Substitutions in a nanobody modelled against the S4 domain protein YaaA

The target was YaaA, a small S4 domain-containing protein from Bacillaceae. The site combined a hydrophobic patch, formed by a helix and nearby loop and strand residues, with several acidic side chains and exposed backbone groups. All structures and binding effects described here were computed, not measured.

Target sequence: MEEKIEISTDYIPLGQFLKLANILESGGMIKVFLQENGVYVNDELETRRGKKLYPGDTVYVEDVGTFVVTKSAE

Starting nanobody sequence: EVQLLESGGGLVQPGGSLRLSCAASGFILLFYKMSWVRQAPGKGPEWVSGIVNVRGNTYYADSVKGRFTISRDNSKNTLYLQMNSLRAEDTAVYYCARHATRREGPGGGYAYRGQGTLVTVSS

In silico complex, binder last:
């Protein structure tokens, strides 16, 4: 099943999303991970840690799972 | 250049222990799903244990669960297999393998494996 990750803002950059989802803790490691492996945002390969993610977007991290961006209710 | 180098195999009596190592170079071990796979004489390959990328959840074949422990040391870029309570049926060549990623194309399965290290369990 997909893991829901709540954000309180209109969007979240992919790098910050990966921290929020407890995938990696270091910005430097996230940059290298994205460059080498990438992730799949709405099924398309993404390697840029600045990619903006909006509620409803999915992030698939190969061999880890699928995460869905959700917005907190007020 | 991706390389995987297994070591630590040898001859051991039943009930004994061995620790296998797999030194990885050319890639960051943490970022890939890794497995130990073994092949007994005259048999096909058998998956033994795996560790997922980044989060590090571990998985074991029923035949080794409770006796073997997979781990990694990210600072040394090295994968380990601690094998306890060894049995004759554990005799095999043990390979460490890096799983292929979707980005690496249609290959599926393991993108790389080493040349293996022989474990012989015999009295």
């Amino acid at each position: 099943m997909e893991e829901k990750i709540e954000i309180s803002t209109d969007y979240i950059p992919l790098g910050q999303f990966l921290k929020l989802a407890n995938i990696l803790e270091s910005g430097g490691m996230i940059k290298v991970f994205l460059q080498e492996n990438g992730v799949y945002v709405n099924d398309e390969l993404e390697t840029r840690r600045g990619k903006k993610l909006y509620p409803g977007d999915t992030v698939y991290v190969e061999d880890v799972g699928t995460f869905v961006v959700t917005k907190s209710a007020e | 250049e991706v390389q995987l180098l297994e070591s630590g195999g040898g001859l051991v009596q039943p009930g004994g222990s061995l620790r296998l190592s797999c030194a990885a170079s050319g890639f960051i071990l943490l970022f890939y799903k890794m497995s130990w796979v073994r092949q007994a004489p005259g048999k096909g390959p058998e998956w033994v244990s795996g560790i997922v990328n980044v989060r590090g959840n571990t998985y074991y074949a029923d035949s080794v669960k409770g006796r073997f422990t997979i781990s990694r040391d990210n600072s040394k870029n090295t994968l380990y297999l601690q094998m306890n309570s060894l049995r004759a049926e554990d005799t095999a060549v043990y390979y460490c393998a890096r799983h292929a990623t979707r980005r690496e194309g249609p290959g599926g399965g393991y993108a790389y494996r080493g040349q293996g290290t022989l474990v012989t369990v015999s009295s």

Residues were numbered sequentially along each chain, not by an antibody scheme. In the starting model, the nanobody's CDR1 and CDR2 loops covered the hydrophobic patch around target Phe33 and reached the acidic loop at Glu62 and Asp63, while CDR3 lay against target Tyr40 and Leu45. Each mutant was made from the best design so far and ranked against it, and only improvements were carried forward.

Changing Asn53 to Gly in CDR2 gave a much poorer predicted binder. Asn53 had formed a hydrogen bond to the backbone of target Glu62, whereas the mutant could not be placed reliably on the target. Glycine has no side chain to make that bond and may also have loosened the loop.

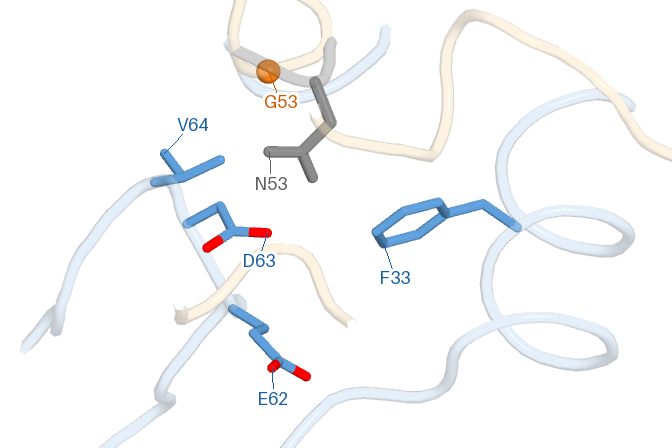
Asn53 to Gly, laid onto the earlier design's pose, with the old side chain in gray, the new residue in orange and target Phe33, Glu62, Asp63 and Val64 in blue. Dashes in these pictures mark polar contacts in a single prediction; the discussion ignores those that don't recur across predictions.

The CDR1 mutant Lys33 to Tyr was a far poorer predicted binder. The lysine had rested against target Asp63, and no dependable pose emerged with tyrosine. A flexible, positively charged side chain probably suited this acidic neighbor better than a bulky neutral ring.

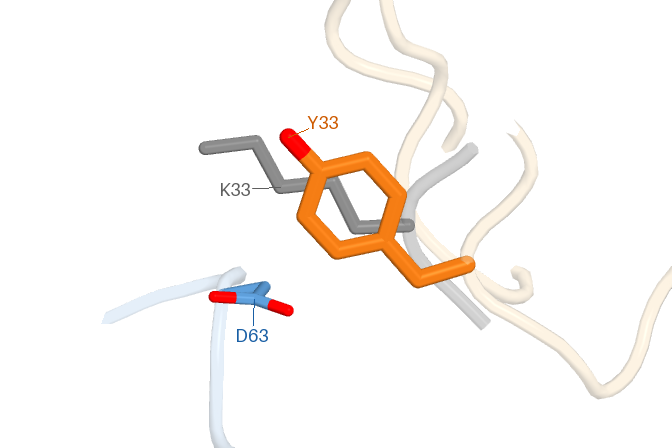
Lys33 to Tyr, shown with target Asp63.

With Tyr32 to His, also in CDR1, predicted binding was about the same, and tyrosine was retained. Tyr32 had only grazed target Glu36 and Asn37, and histidine made similarly slight contact with Asn37. Neither ring appeared to contribute much to the interface.

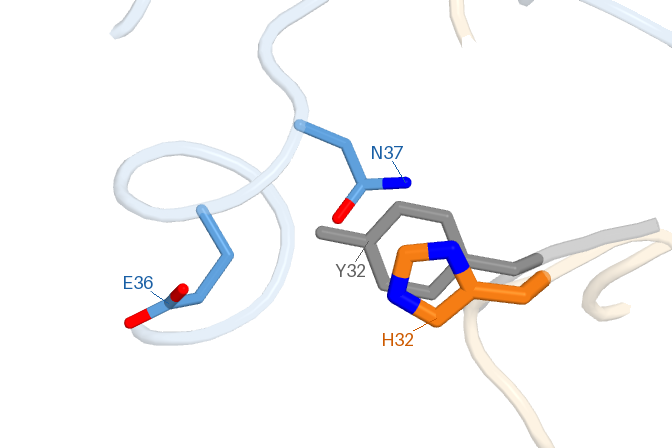
Tyr32 to His beside target Glu36 and Asn37.

Phe31 to Tyr produced a much poorer predicted binder. This CDR1 phenylalanine had packed against target Leu24, Met29, Val32 and Phe33, with its backbone hydrogen-bonded to Asn37. The mutant's placement was uncertain. Tyrosine adds only a hydroxyl, which suggested that this nonpolar patch lacked either the room or a polar partner for it.

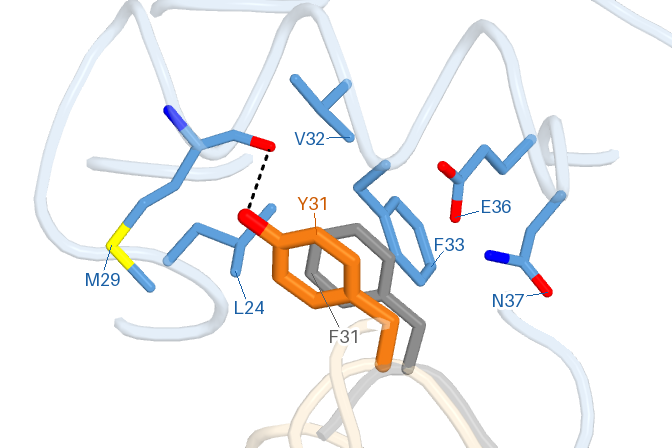
Phe31 to Tyr among target Leu24, Met29, Val32, Phe33 and Asn37.

In CDR2, Arg55 to Tyr made the nanobody a far poorer predicted binder. Arg55 had formed a salt bridge with target Glu3, donated a hydrogen bond to the backbone of Ala21 and lain against Val64 and Phe67. No reliable pose was obtained with tyrosine, which presumably could not reproduce that combination of reach and charge.

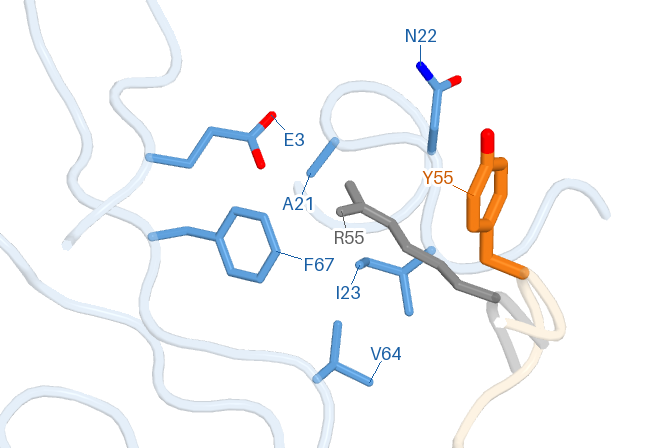
Arg55 to Tyr, overlaid on the earlier design's pose, with target Glu3, Ala21, Val64 and Phe67.

The Asn53 to Phe mutant was a poorer predicted binder. Phenylalanine could not supply asparagine's side-chain hydrogen bond to the backbone of target Glu62. The model did not settle on a clear binding mode, leaving no evidence that the ring made use of the hydrophobic residues nearby.

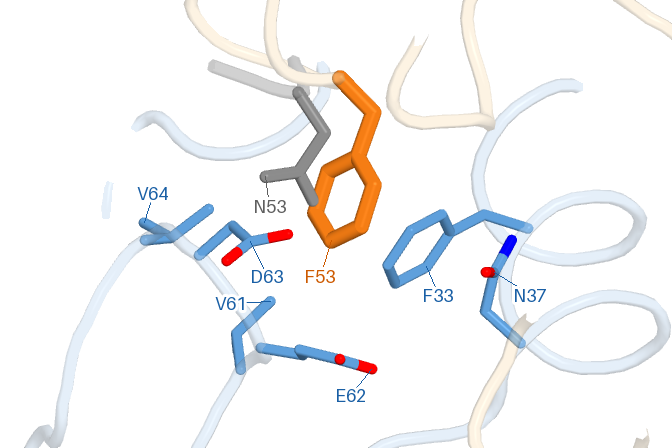
Asn53 to Phe near target Phe33, Glu62, Asp63 and Val64.

Arg55 to Ser yielded a much poorer predicted binder, and its position on the target was unresolved. Serine is polar but short and uncharged. It was unlikely to reach target Glu3 or to cover Val64 and Phe67 as the arginine had.

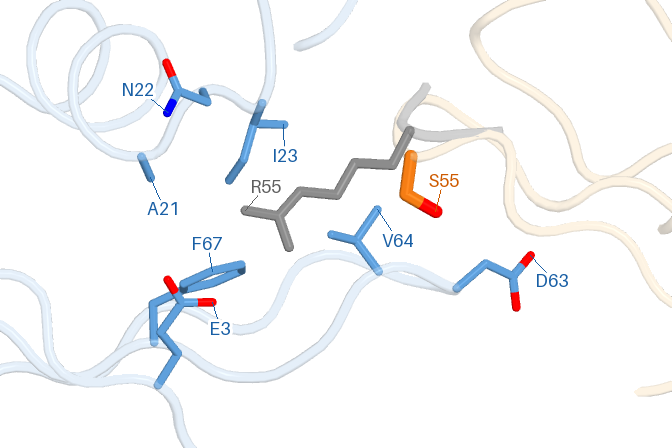
Arg55 to Ser with target Glu3, Ala21, Val64 and Phe67.

Changing Phe31 to Glu gave a far poorer predicted binder. The mutant lacked a trustworthy pose, but the likely cost was twofold. The aromatic ring was removed from target Leu24, Met29, Val32 and Phe33, and a carboxylate in its place would have had to shed water without gaining an opposite charge.

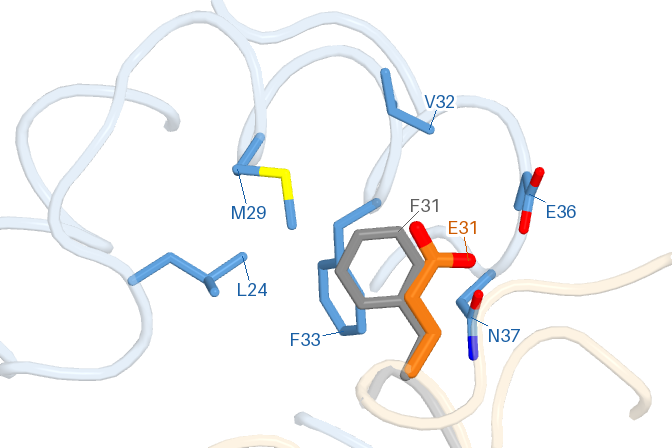
Phe31 to Glu, laid onto the earlier design's pose, with target Leu24, Met29, Val32 and Phe33.

The Asn53 to Pro mutant was a better predicted binder and became the best design so far. The hydrogen bond to the backbone of target Glu62 gave way to packing against Asp63 and Val64, while binder Val54 lost its contact with target Phe33. Proline restricts backbone rotation, so it may have held CDR2 in a suitable shape while offering a compact surface to the target.

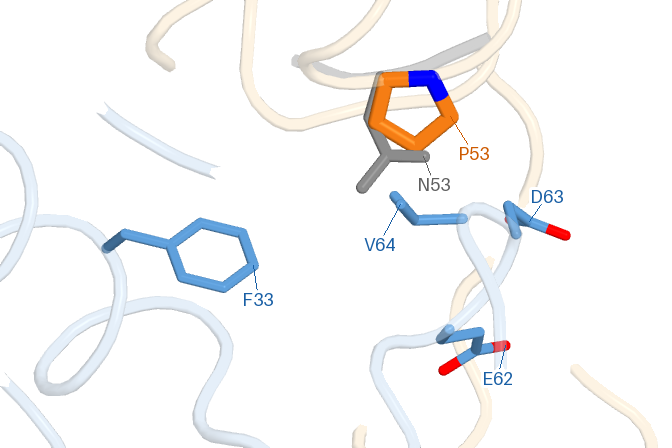
Asn53 to Pro beside target Phe33, Glu62, Asp63 and Val64.

On the Pro53 background, Val52 to Arg gave a better predicted binder and was carried forward. Valine at this CDR2 position had scarcely reached target Asp63. Arginine formed both a salt bridge with that residue and a hydrogen bond to its backbone, suggesting that a longer, positive side chain made fuller use of the acidic loop.

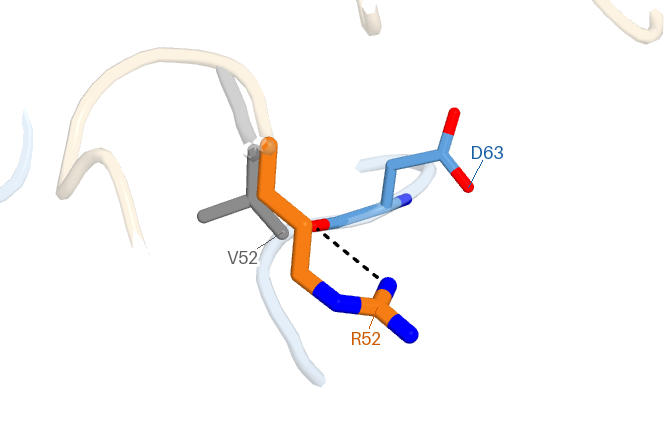
Val52 to Arg, shown with target Asp63.

Pro53 to Thr resulted in a much poorer predicted binder. Proline had contacted target Asp63 and Val64, whereas threonine packed only against Asp63 and made a backbone hydrogen bond to it. Binder Arg52 gained packing against Asp63, but binder Val54 lost touch with target Val64. The added contacts apparently did not offset the loss of hydrophobic packing or of proline's rigidity.

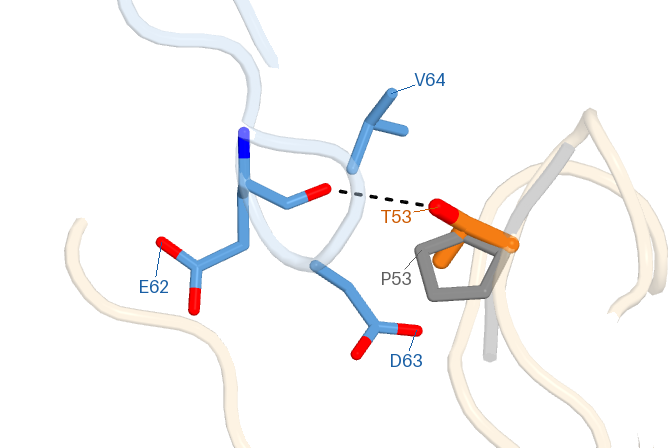
Pro53 to Thr with target Glu62, Asp63 and Val64.

The Arg55 to Met mutant was a poorer predicted binder. Methionine preserved the contact with target Val64, but the Glu3 salt bridge, the hydrogen bond to the Ala21 backbone and the Phe67 contact were all absent. A long, flexible chain therefore seemed insufficient without arginine's charged end.

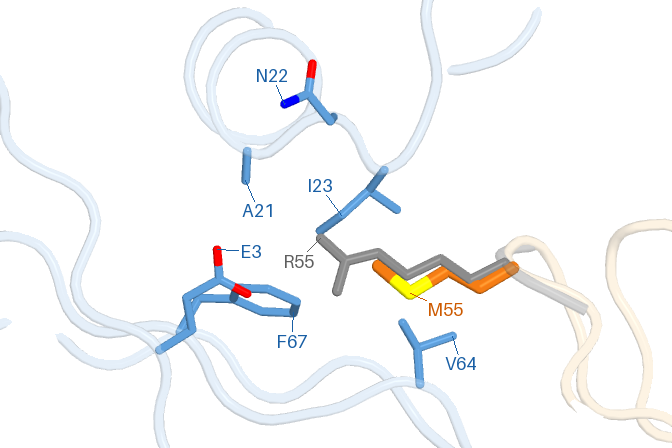
Arg55 to Met near target Glu3, Ala21, Val64 and Phe67.

Val54 to Leu in CDR2 produced a better predicted binder, and Leu54 joined Arg52 and Pro53 in the best design so far. Valine had contacted target Ile23 and Val64, and leucine kept both while extending to Leu24 and Phe33. Binder Arg52 lost its salt bridge with target Asp63, and binder Pro53 no longer met target Val64. Fuller coverage of the hydrophobic patch probably outweighed these losses.

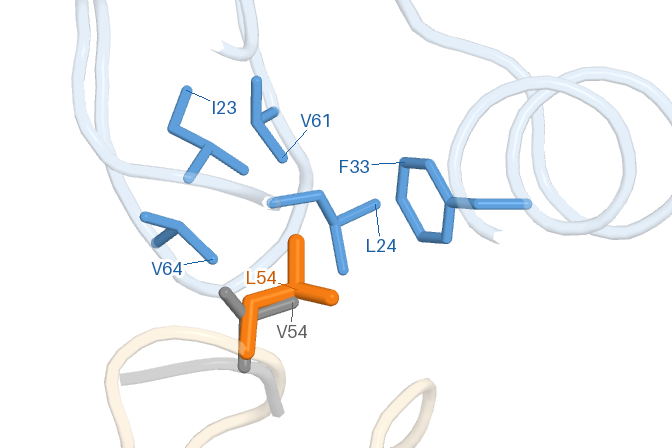
Val54 to Leu among target Ile23, Leu24, Phe33, Val61 and Val64.

With Pro53 to Gln, the nanobody was a poorer predicted binder. Glutamine kept proline's packing against target Asp63, hydrogen-bonded to the Glu62 backbone and bonded to Asp63 through its own backbone. Binder Arg52 exchanged its hydrogen bond to the Asp63 backbone for packing, and binder Arg55 gained contact with target Val64. As with threonine, new hydrogen bonds did not make up for removing proline, consistent with a role for loop shape.

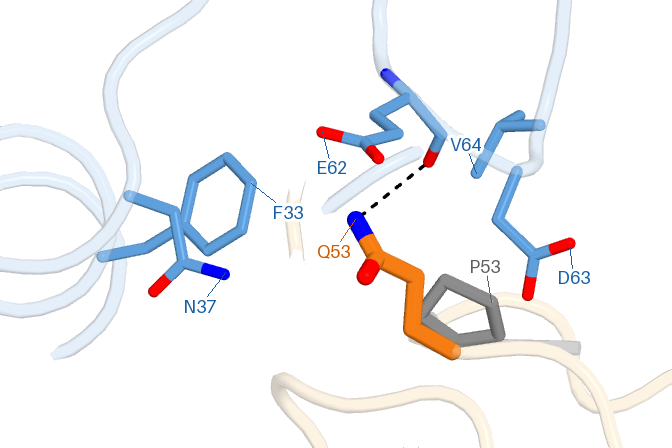
Pro53 to Gln with target Phe33, Asn37, Glu62, Asp63 and Val64.

In CDR3, Arg102 to Lys gave a comparable predicted binder and was not adopted. Both residues lay against target Tyr40 and hydrogen-bonded to Glu62 through their own backbone. Neither interaction appeared to require arginine's guanidinium group.

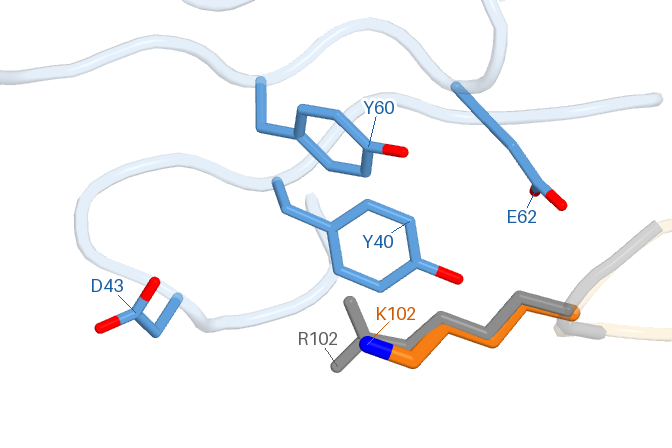
Arg102 to Lys near target Tyr40, Asp43, Tyr60 and Glu62.

Gly107 to Pro, further along CDR3, left predicted binding essentially unchanged, so glycine stayed. Neither residue made a persistent contact with the target, and restricting the backbone here brought no evident benefit.

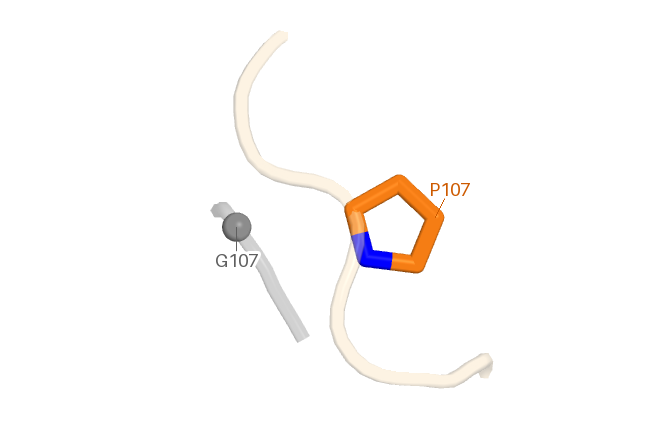
Gly107 to Pro, with no target residue close enough to be drawn.

The CDR3 mutant Thr101 to Arg was a far poorer predicted binder. Threonine had only brushed target Asn37 and Glu62. Arginine hydrogen-bonded to the Glu36 backbone and to Asn37, against which it also packed. These added contacts did not explain the decline.

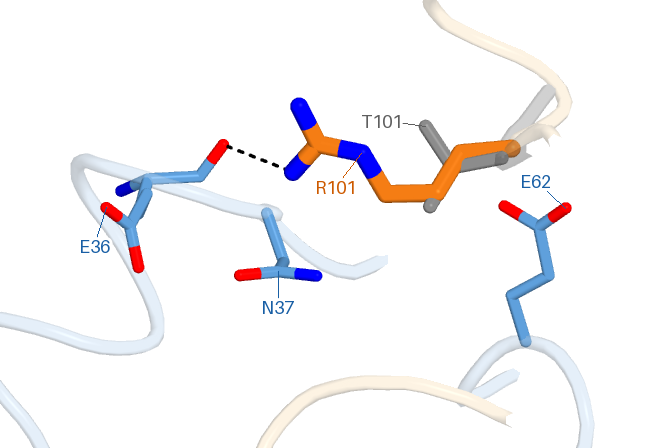
Thr101 to Arg beside target Glu36, Asn37 and Glu62.

Arg55 to Val gave a poorer predicted binder. Arginine's salt bridge with target Glu3, hydrogen bond to the Ala21 backbone and packing against Phe67 were replaced by glancing contacts with Asn22 and Ile23. The short, nonpolar valine seemed unable to reach arginine's partners.

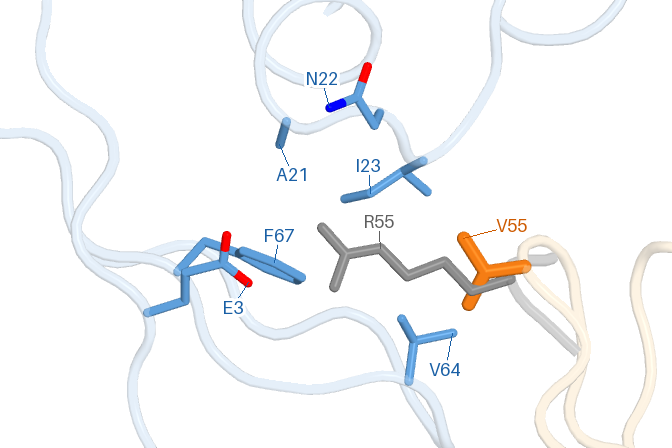
Arg55 to Val with target Glu3, Ala21, Asn22, Ile23 and Phe67.

Changing Leu54 to Tyr made a much poorer predicted binder. Leucine had fitted among target Ile23, Leu24, Phe33 and Val64, whereas the mutant could not be positioned with confidence. The rigid ring and its hydroxyl were probably too large or too polar for a space that accepted valine and leucine.

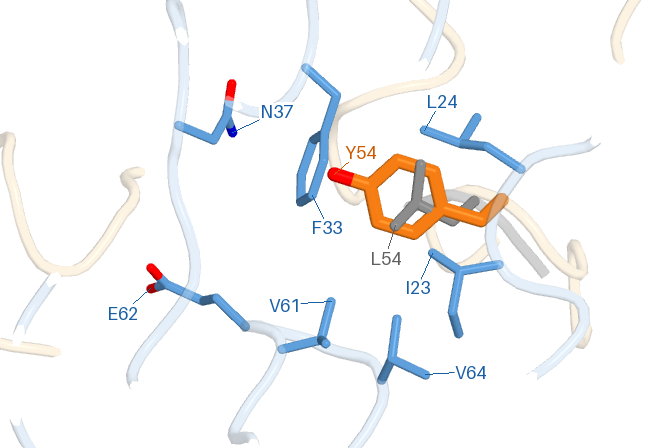
Leu54 to Tyr among target Ile23, Leu24, Phe33 and Val64.

The best design overall combined Val52 to Arg, Asn53 to Pro and Val54 to Leu, all in CDR2. It was a far better predicted binder than the starting nanobody, and its interface was modelled with confidence.

Final nanobody sequence: EVQLLESGGGLVQPGGSLRLSCAASGFILLFYKMSWVRQAPGKGPEWVSGIRPLRGNTYYADSVKGRFTISRDNSKNTLYLQMNSLRAEDTAVYYCARHATRREGPGGGYAYRGQGTLVTVSS

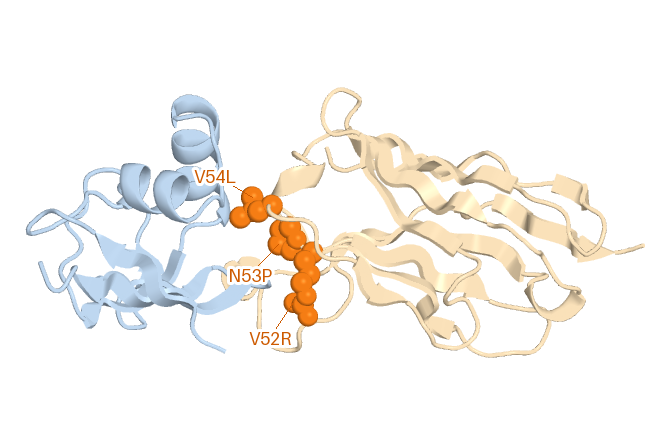
The whole final complex, with the target in pale blue, the binder in pale orange and the side chains that differ from the start as orange spheres.

Taken together, the predictions favored a binder that covered the target's hydrophobic patch with closely fitting nonpolar side chains. These were phenylalanine at position 31, against target Met29, Val32 and Phe33, and leucine at position 54, against target Ile23, Leu24, Phe33 and Val64. At position 53 they favored proline, even over residues that made more hydrogen bonds.

Around that patch, the predictions favored long, positively charged side chains. Binder Arg55 linked target Glu3, Ala21 and Phe67 and outranked every replacement tried, while binder Lys33 and Arg52 met target Asp63. In CDR3, either arginine or lysine served at position 102 against target Tyr40, and binder Arg103, which was not varied, contacted target Glu36, Asn37 and Leu45. The models disfavored tyrosine at binder positions 31, 33, 54 and 55, an acidic residue at 31, glycine or phenylalanine at 53, loss of the charge at 55, and arginine at 101.